# Designing a minibinder against Skp

The target was the bacterial molecular chaperone Skp.

Target sequence: MSKVKTVFITTLFFFFSVASLYAEDVVKIGIVDLQKIFEESSAGKLVRSEINKKGKEMEADLKSKGGEIEELKKKLEREAAVMSREQRETKEREIEIKILDIKRLKGRYNDELLKLQNTKLESMKKDIFDVVQDMGKKGGYLLIIEKLGVLYSPNTIDVTEELIKQYNDRFAKQ

Starting minibinder: PSLTTILQTITSKIIRRVASRIKERIKELLRERGVSSSEAEIVEDEFDDKVSKYQFKANIKIIILL

The two are predicted to dock like this:
């Protein structure tokens, strides 16, 4: 009985020790918030600043052109008493055409601004994915998952801030 | 055009239309309360900034998903 209990306990301890070795080989999984990398990275802040600056320039140009039309309207009001009906109607048509031109220009500016933003964001996507790939390989990750696809995880596997740091470091060297 | 570009264009147009309607309502409410021209401009500029931020975030999300 003593020898049988000793063999059983020894066998159980060996099996438990082997199981502990397998439990220590933990698969390394990371979670990333790509939206946050786009918004909070140095490159992302620069893209937003450039888009805002361009948008303000376009807005100022539209405002200036609208002011020119308002001056033309005021001039027409002052001069109407000394104009023929035909002269007044011709000037009114010219002003109407200028108003339509500004509306078309505004539409063009909106399209240009969207295209510029999309071009810069697509370029960032390529760079961000390269950084994620590089960190995943060097860090020994099996898998890095975008946060939108995760219903639950411990927050301790979130690598977003490390990726922002690595992406910022790469951007600074360019 | 790509699917990303199509979705971003549609999304931008919808956001601009909704924001324009809300902004006009904000202007009406500011007038009804007798808010000064300078105070009204501050509120309107803050609204425009929030709309711009929202459009930027939406465009990023479309790029991530596609």
């Amino acid at each position: 009985m003593s020898k049988v209990k000793t063999v059983f306990i020894t066998t159980l301890f060996f099996f438990f020790s082997v199981a502990s070795l397998y439990a220590e080989d933990v698969v390394k999984i990371g979670i990333v918030d790509l939206q946050k990398i786009f918004e909070e990275s140095s490159a992302g802040k620069l893209v937003r600043s450039e888009i805002n600056k361009k948008g303000k320039e376009m807005e100022a140009d539209l405002k200036s052109k609208g002011g020119e039309i308002e001056e033309l309207k005021k001039k027409l009001e002052r001069e109407a008493a000394v104009m023929s009906r035909e002269q007044r109607e011709t000037k009114e048509r010219e002003i109407e055409i200028k108003i339509l031109d500004i509306k078309r220009l505004k539409g063009r500016y909106n399209d240009e601004l969207l295209k510029l933003q999309n071009t810069k964001l697509e370029s960032m996507k390529k760079d961000i994915f390269d950084v994620v790939q590089d960190m995943g390989k060097k860090g020994g990750y099996l898998l890095i998952i975008e946060k939108l696809g995760v219903l639950y995880s411990p927050n301790t596997i979130d690598v977003t801030e490390e990726l922002i740091k690595q992406y910022n470091d790469r951007f600074a060297k360019q | 055009p790509s699917l990303t570009t199509i979705l971003q264009t549609i999304t931008s147009k919808i956001i601009r239309r909704v924001a324009s309607r809300i902004k006009e309502r904000i202007k009406e409410l500011l007038r009804e309360r007798g808010v000064s021209s300078s105070e009204a401009e501050i509120v309107e500029d803050e609204f425009d900034d929030k709309v711009s931020k929202y459009q930027f975030k939406a465009n990023i999300k479309i790029i991530i998903l596609l």

All structures and binding effects described here were predicted by computer, and none was measured in an experiment.

Candidate 1 made K53E, I60V and I63L in the starting binder's second helix. K53 had lain against the like-charged target R48, I60 against target Q35, F38 and L121, and I63 against target L121 and K125. Affinity was expected to stay about the same, so the starting design remained the reference. E53 formed a salt bridge with R48, V60 kept the same partners, and L63 reached target F38 but lost a backbone hydrogen bond to K125. Gains and losses may have cancelled.

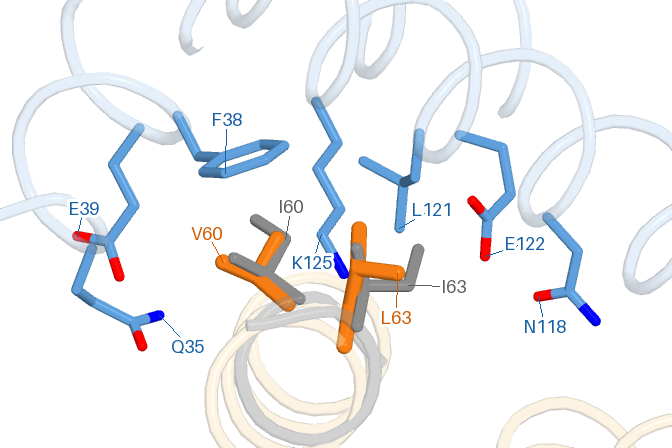
I63L and I60V near target F38, L121 and K125, with old side chains in gray, new ones in orange and target residues in blue. Only one of the repeated predictions is pictured each time, with dashes for its possible hydrogen bonds; the discussion ignores those that don't recur across predictions.

Candidate 2 combined Q8Y and R16L in the first helix with Q55T in the second. Q8 had hydrogen-bonded to target N118, R16 had rested on target N110, and Q55 had grazed target Q117. The set was expected to reduce affinity and was dropped. Y8 still touched N118 but moved its hydrogen bond to the backbone of target L114, while L16 and T55 kept their predecessors' partners. These contacts offered no clear explanation.

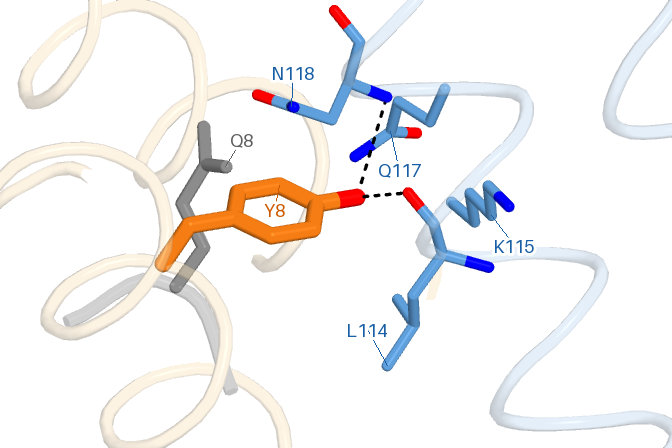
Q8Y beside target L114 and N118.

Candidate 3 carried R16F, D48S and I63L. R16 had touched target N110, D48 had no steady partner, and I63 had met target L121 and K125. Expected to enhance affinity, this became the reference. L63 added target F38 and E122 while keeping its backbone bond to K125, F16 only brushed target L114, and S48 stayed free. Binder K13 also paired with target D111, and binder Q55 with target Q117. Leucine may have fitted better, but candidate 1 had contained it without a net gain.

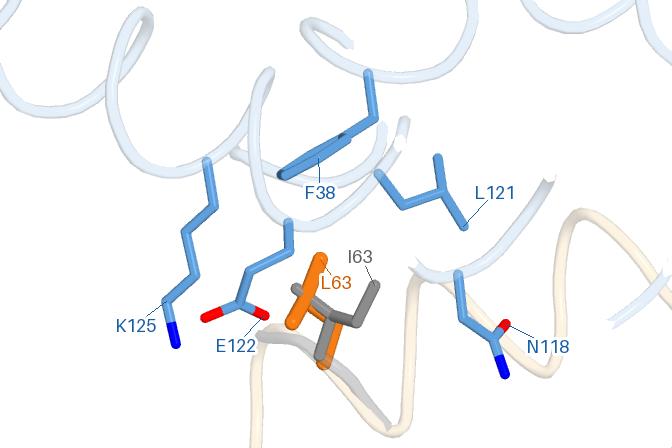
I63L among target F38, L121, E122 and K125.

Candidate 4 introduced D49Y, F56N and N59A along the second helix. D49 had barely reached target R48 and K56, F56 had nestled against target V47, R48, Q117 and L121, and N59 had hydrogen-bonded to target N118. A large reduction in affinity was expected, and the reference stood. The model could not place this binder reliably. Swapping a well-packed aromatic ring for a small polar amide was a plausible cause, though it was not tested alone.

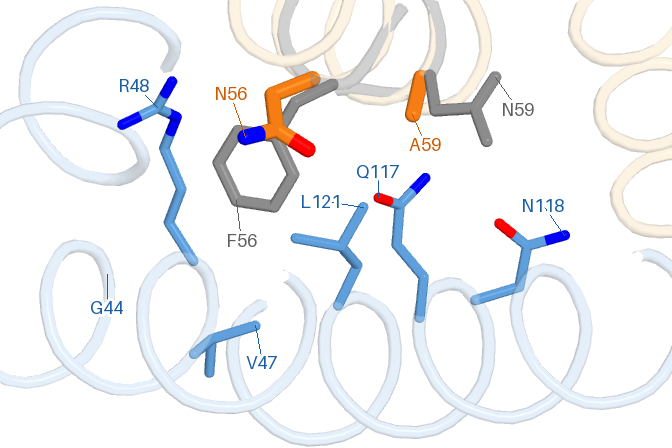
F56N and N59A laid onto the reference pose, near target V47, R48, N118 and L121.

Candidate 5 tried K13R, I42E and I60V. K13 had formed a salt bridge with target D111, I42 had no lasting target contact, and I60 had sat against target Q35, F38 and L121. These mutations were expected to reduce affinity and were set aside. R13 and V60 preserved their contacts, but binder N59 lost target N118 and binder L63 lost target E122. E42 stayed off the interface, so any harm from its charge was presumably indirect.

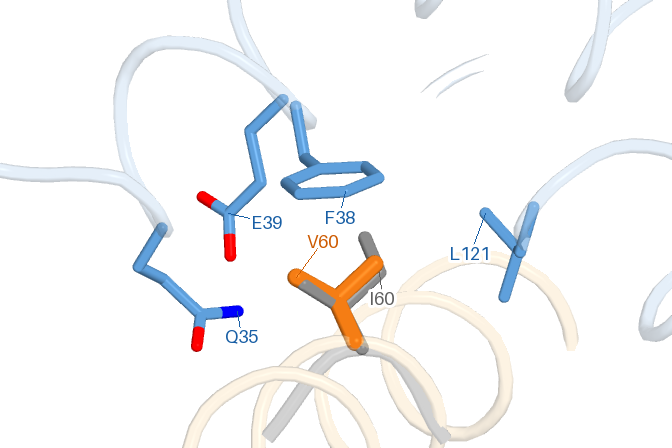
I60V beside target Q35, F38 and L121.

Candidate 6 brought together K53Q, K61Q and I64L in the second helix. K53 had leaned on target R48, K61 had skimmed target Q35 and L148, and I64 had fitted against target L34, Q35, F38 and E146. The expected effect was a sharp fall in affinity, leaving the reference unchanged. L64 missed E146, both glutamines made only glancing contact, and binder Q55 and N59 lost their hydrogen bonds to the target. Leucine branches farther from the backbone than isoleucine, which may have unsettled this end of the helix.

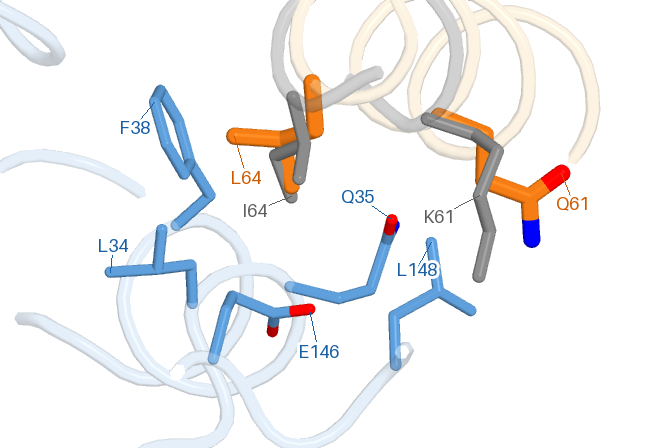
I64L and K61Q near target L34, Q35, F38 and E146.

Candidate 7 made Q55G, K57R and I60L. Q55 had hydrogen-bonded to target Q117, K57 had touched target E39 and made a backbone hydrogen bond with target Q35, and I60 had contacted target Q35, F38 and L121. The trio was expected to reduce affinity greatly and was discarded. No dependable bound arrangement emerged. Glycine tends to destabilize helices, and leucine may have been the wrong shape, but the effects could not be separated.

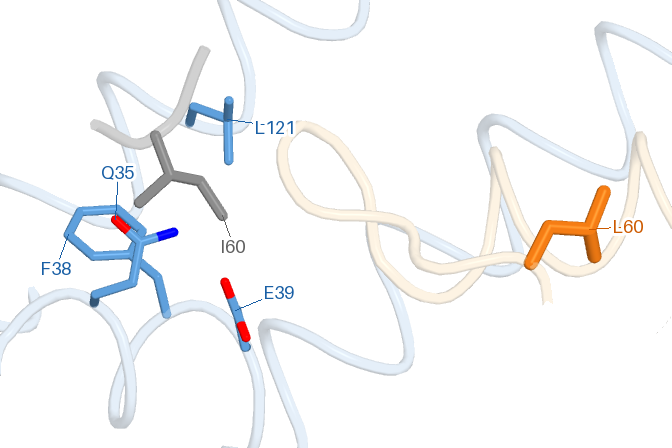
I60L laid onto the reference pose, near target Q35, F38 and L121.

Candidate 8 combined L7I, K57R and I60V. L7, in the first helix, had no regular partner on the target, K57 had engaged target Q35 and E39, and I60 had met target Q35, F38 and L121. Affinity was expected to drop, and the reference was kept. R57 added a salt bridge to E39, V60 held its contacts, and I7 made none. However, binder Q55 lost target Q117 and binder F56 lost target V47, suggesting that small shifts nearby outweighed the new charge pair.

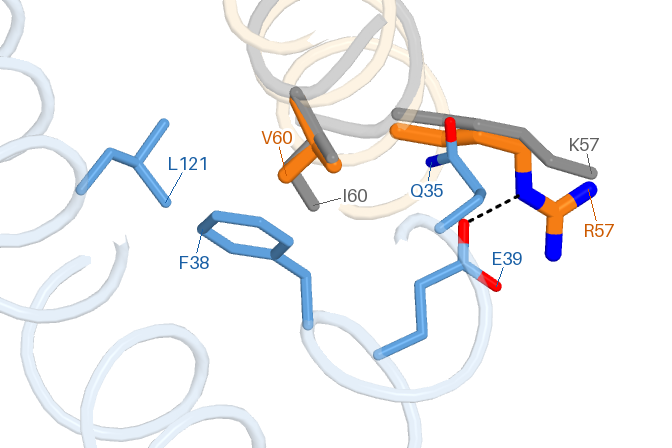
I60V and K57R beside target Q35, F38, E39 and L121.

Candidate 9 carried T9N, I60Q and I64V. T9 had brushed target L114 and N118, while I60 and I64 had together covered target L34, Q35, F38, L121 and E146. This was expected to reduce affinity severely and went no further. Its position on the target was uncertain. Making one nonpolar side chain polar while shortening its neighbour probably left the patch around F38 poorly covered.

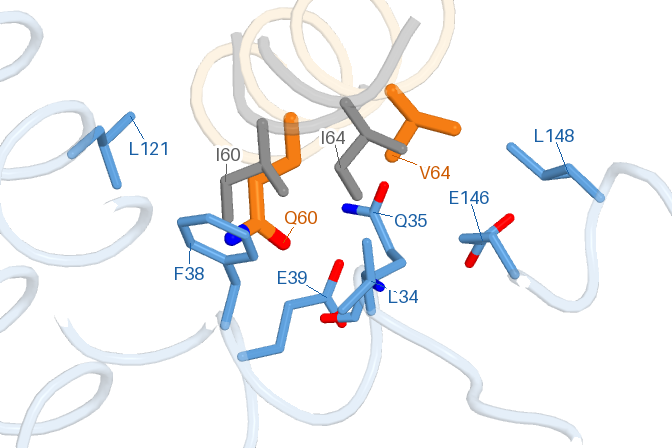
I64V and I60Q laid onto the reference pose, near target L34, F38 and L121.

Candidate 10 tried K13R, S52Y and I60V. K13 had paired with target D111, S52 in the second helix had made no steady contact, and I60 had touched target Q35, F38 and L121. The combination was expected to enhance affinity, and all three mutations entered the reference. Y52 lay against target N52, G55, E59 and L113, hydrogen-bonding to E59 and the G55 backbone. Nearby, binder D45 engaged target K56 and binder S48 bonded to E59. Candidate 5 had shared K13R and I60V, so tyrosine was the likeliest source of the gain, although I42E was also absent here. Glycine's lack of a side chain probably left room for the ring.

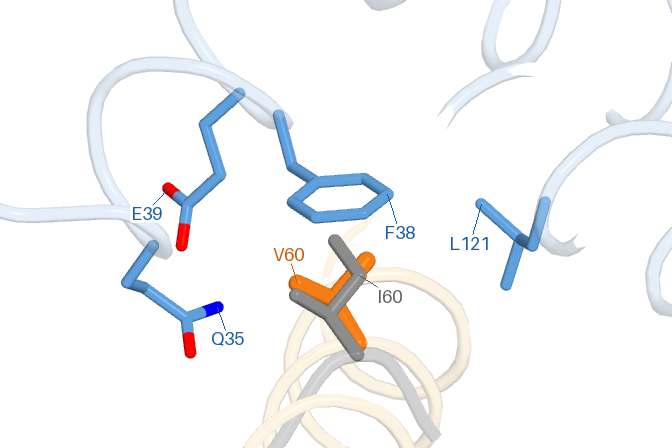
I60V against target Q35, F38 and L121.

Candidate 11 introduced S12V, D45E and K57Q. S12 had rested on target L114, D45 had held target K56 through a salt bridge and a backbone hydrogen bond, and K57 had contacted target Q35 and E39. Affinity was expected to fall steeply, so the reference stayed. With no trustworthy pose to inspect, the cause was unclear, though all three mutations disturbed existing points of contact.

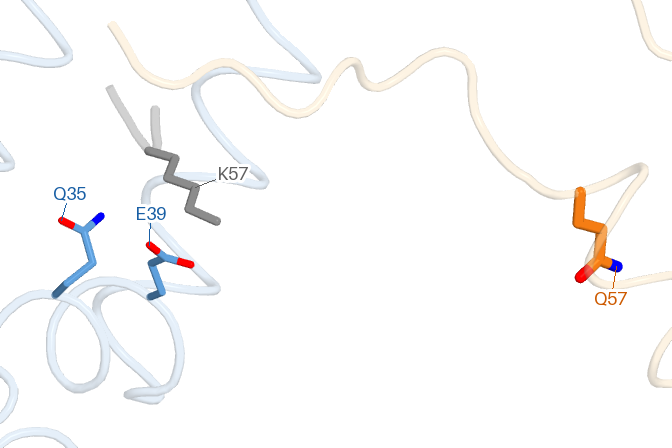
K57Q laid onto the reference pose, beside target Q35 and E39.

Candidate 12 made R13L, D45R and L65W. R13 and D45 had formed salt bridges with target D111 and K56, respectively, and L65, near the binder's end, had grazed target L148. The mutations were expected to reduce affinity and were not kept. W65 settled against L148, but L13 lost hold of the target, R45 scarcely reached K56, and binder K23 lost its salt bridge to target E59. The added packing apparently could not repay the lost charge pairs.

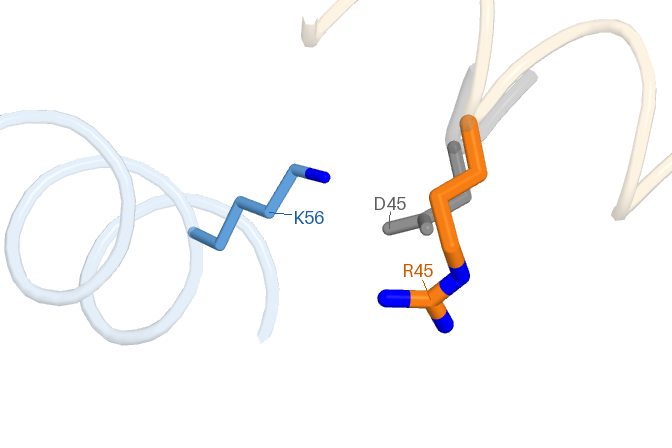
D45R beside target K56.

Candidate 13 combined S20D, D49S and K53E. S20, in the first helix, had barely met target K106, D49 had bonded to target N52 and K56, and K53 had crowded the like-charged target R48. An enhancement in affinity was expected, making this the reference. D20 formed a salt bridge with K106 and E53 with R48, while S49 hydrogen-bonded to N52 and K56. Better charge matching probably helped, even though binder D45 lost its salt bridge to K56. K53E could not take the credit alone, having brought no net gain in candidate 1.

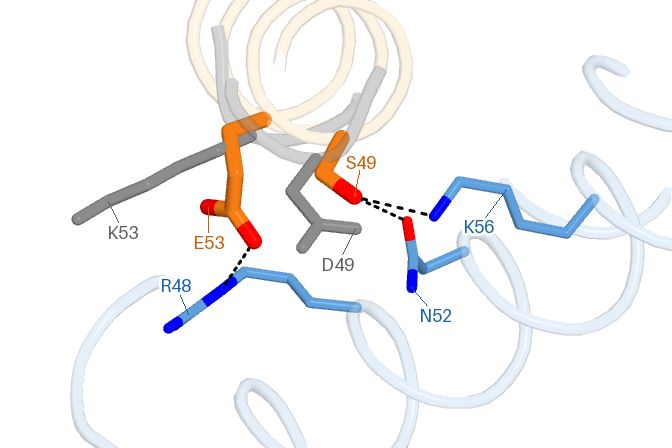
D49S and K53E near target R48, N52 and K56.

Candidate 14 carried S48Y, K57H and L63I. S48 had hydrogen-bonded to target E59, K57 had touched target Q35 and E39, and L63 had lain against target F38, L121 and K125. This set was expected to reduce affinity and was dropped. H57 hydrogen-bonded to Q35 and E39, but Y48 merely leaned on E59, and I63 no longer reached F38. The lost bond to E59 and thinner cover over F38 may both have contributed.

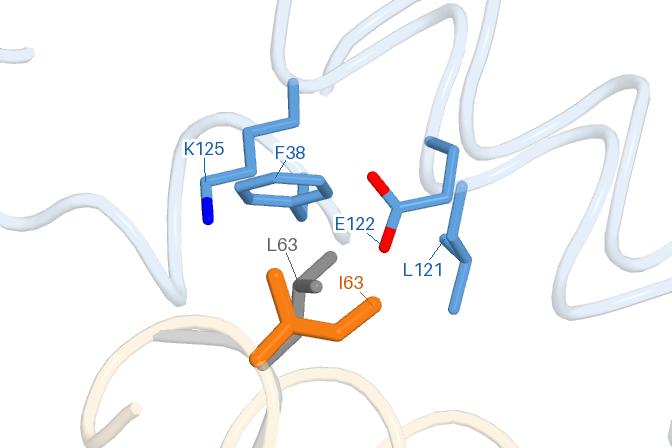
L63I near target F38, L121 and K125.

Candidate 15 tried Q8M, F16L and I64M. Q8 had hydrogen-bonded to target N118, F16 had come to rest on target N110, and I64 had contacted target L34, Q35, F38 and E146. Lower affinity was expected, and the reference held. L16 kept N110, M8 touched N118 without the hydrogen bond, and M64 lost F38 and E146. Flexible methionine seemed a poorer fit at position 64, consistent with the earlier candidates that replaced this isoleucine.

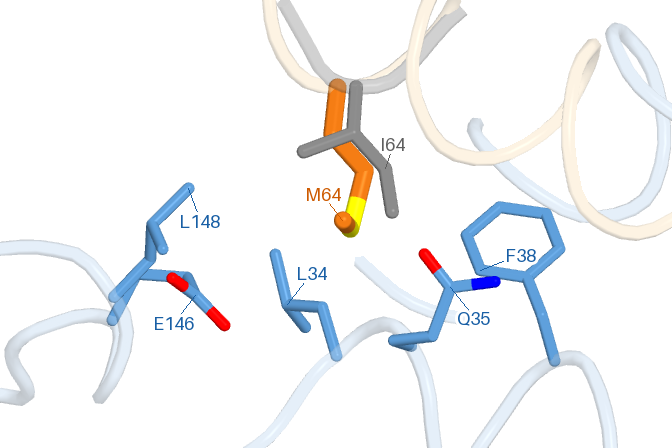
I64M among target L34, Q35, F38 and E146.

Candidate 16 introduced F16K, Y52R and F56L. F16 had touched target N110, Y52 had covered target I51, N52, G55 and L113 and bonded to target E59, and F56 had spanned target F38, E39, V47, R48, Q117 and L121. Together they were expected to reduce affinity, and none was kept. K16 stayed on N110, and R52 retained the packing and formed a salt bridge with E59. L56 lost F38, E39 and V47, suggesting that leucine was too small to replace the ring.

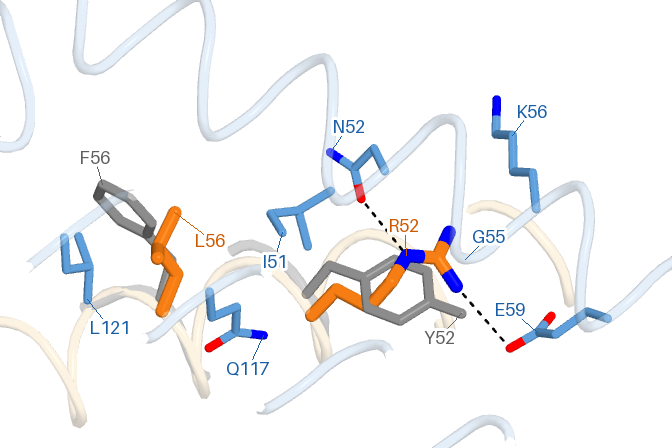
Y52R and F56L near target I51, N52, E59, Q117 and L121.

Candidate 17 made F16V, Y52R and K61T. F16 had met target N110, Y52 had occupied the surface around target G55 and E59, and K61 had hydrogen-bonded to target Q35. Affinity was expected to be essentially unchanged, so the reference remained. V16 and T61 kept their partners, and R52 again packed around G55 and paired with E59. Arginine therefore seemed a workable substitute for tyrosine, which pointed to F56L or F16K as the cause of candidate 16's decline.

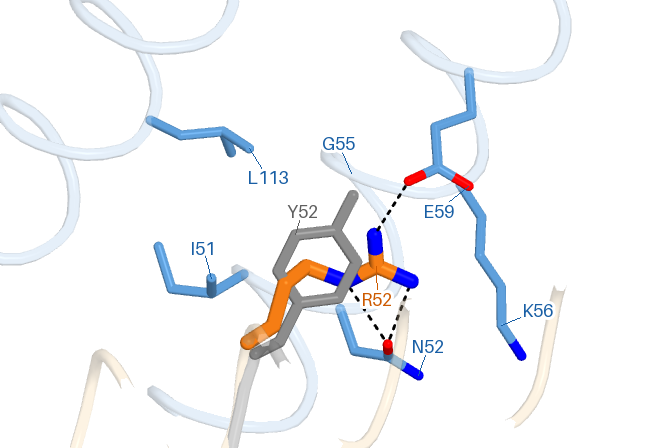
Y52R beside target I51, N52, G55 and E59.

The best design overall was candidate 13, which carried K13R, R16F, S20D, D48S, D49S, S52Y, K53E, I60V and I63L. It had a confidently modelled interface and was expected to enhance affinity greatly over the starting design.

Final sequence: PSLTTILQTITSRIIFRVADRIKERIKELLRERGVSSSEAEIVEDEFSSKVYEYQFKANVKILILL

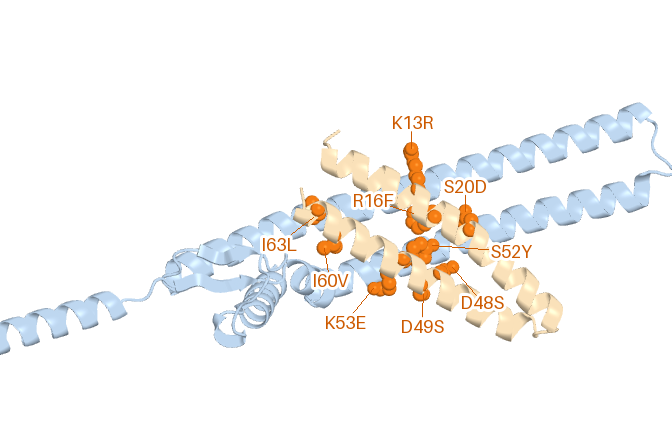
The final complex, with the target in pale blue, the binder in pale orange and side chains that differ from the start as orange spheres.

For this target, the predictions favored a nonpolar stripe along the binder's second helix, covering target L34, F38, V47 and L121. That meant phenylalanine at binder position 56, valine or isoleucine at 60, preferably leucine at 63, and isoleucine at 64. They also favored a large side chain at binder position 52, tyrosine or arginine, able to lie over target G55 and bond to target E59.

Around that core, the favored design matched charges, with binder R13 facing target D111, D20 facing target K106, K23 facing target E59, and E53 facing target R48. Binder Q8, S48, S49 and Q55 supplied hydrogen bonds, while position 16 accepted valine as well as phenylalanine.

The predictions argued against shrinking binder F56, putting a polar residue at 60, or replacing I64, K57 or D45, since every candidate that did so was expected to lose affinity. Because mutations always came in groups, these preferences were inferences from the overall pattern.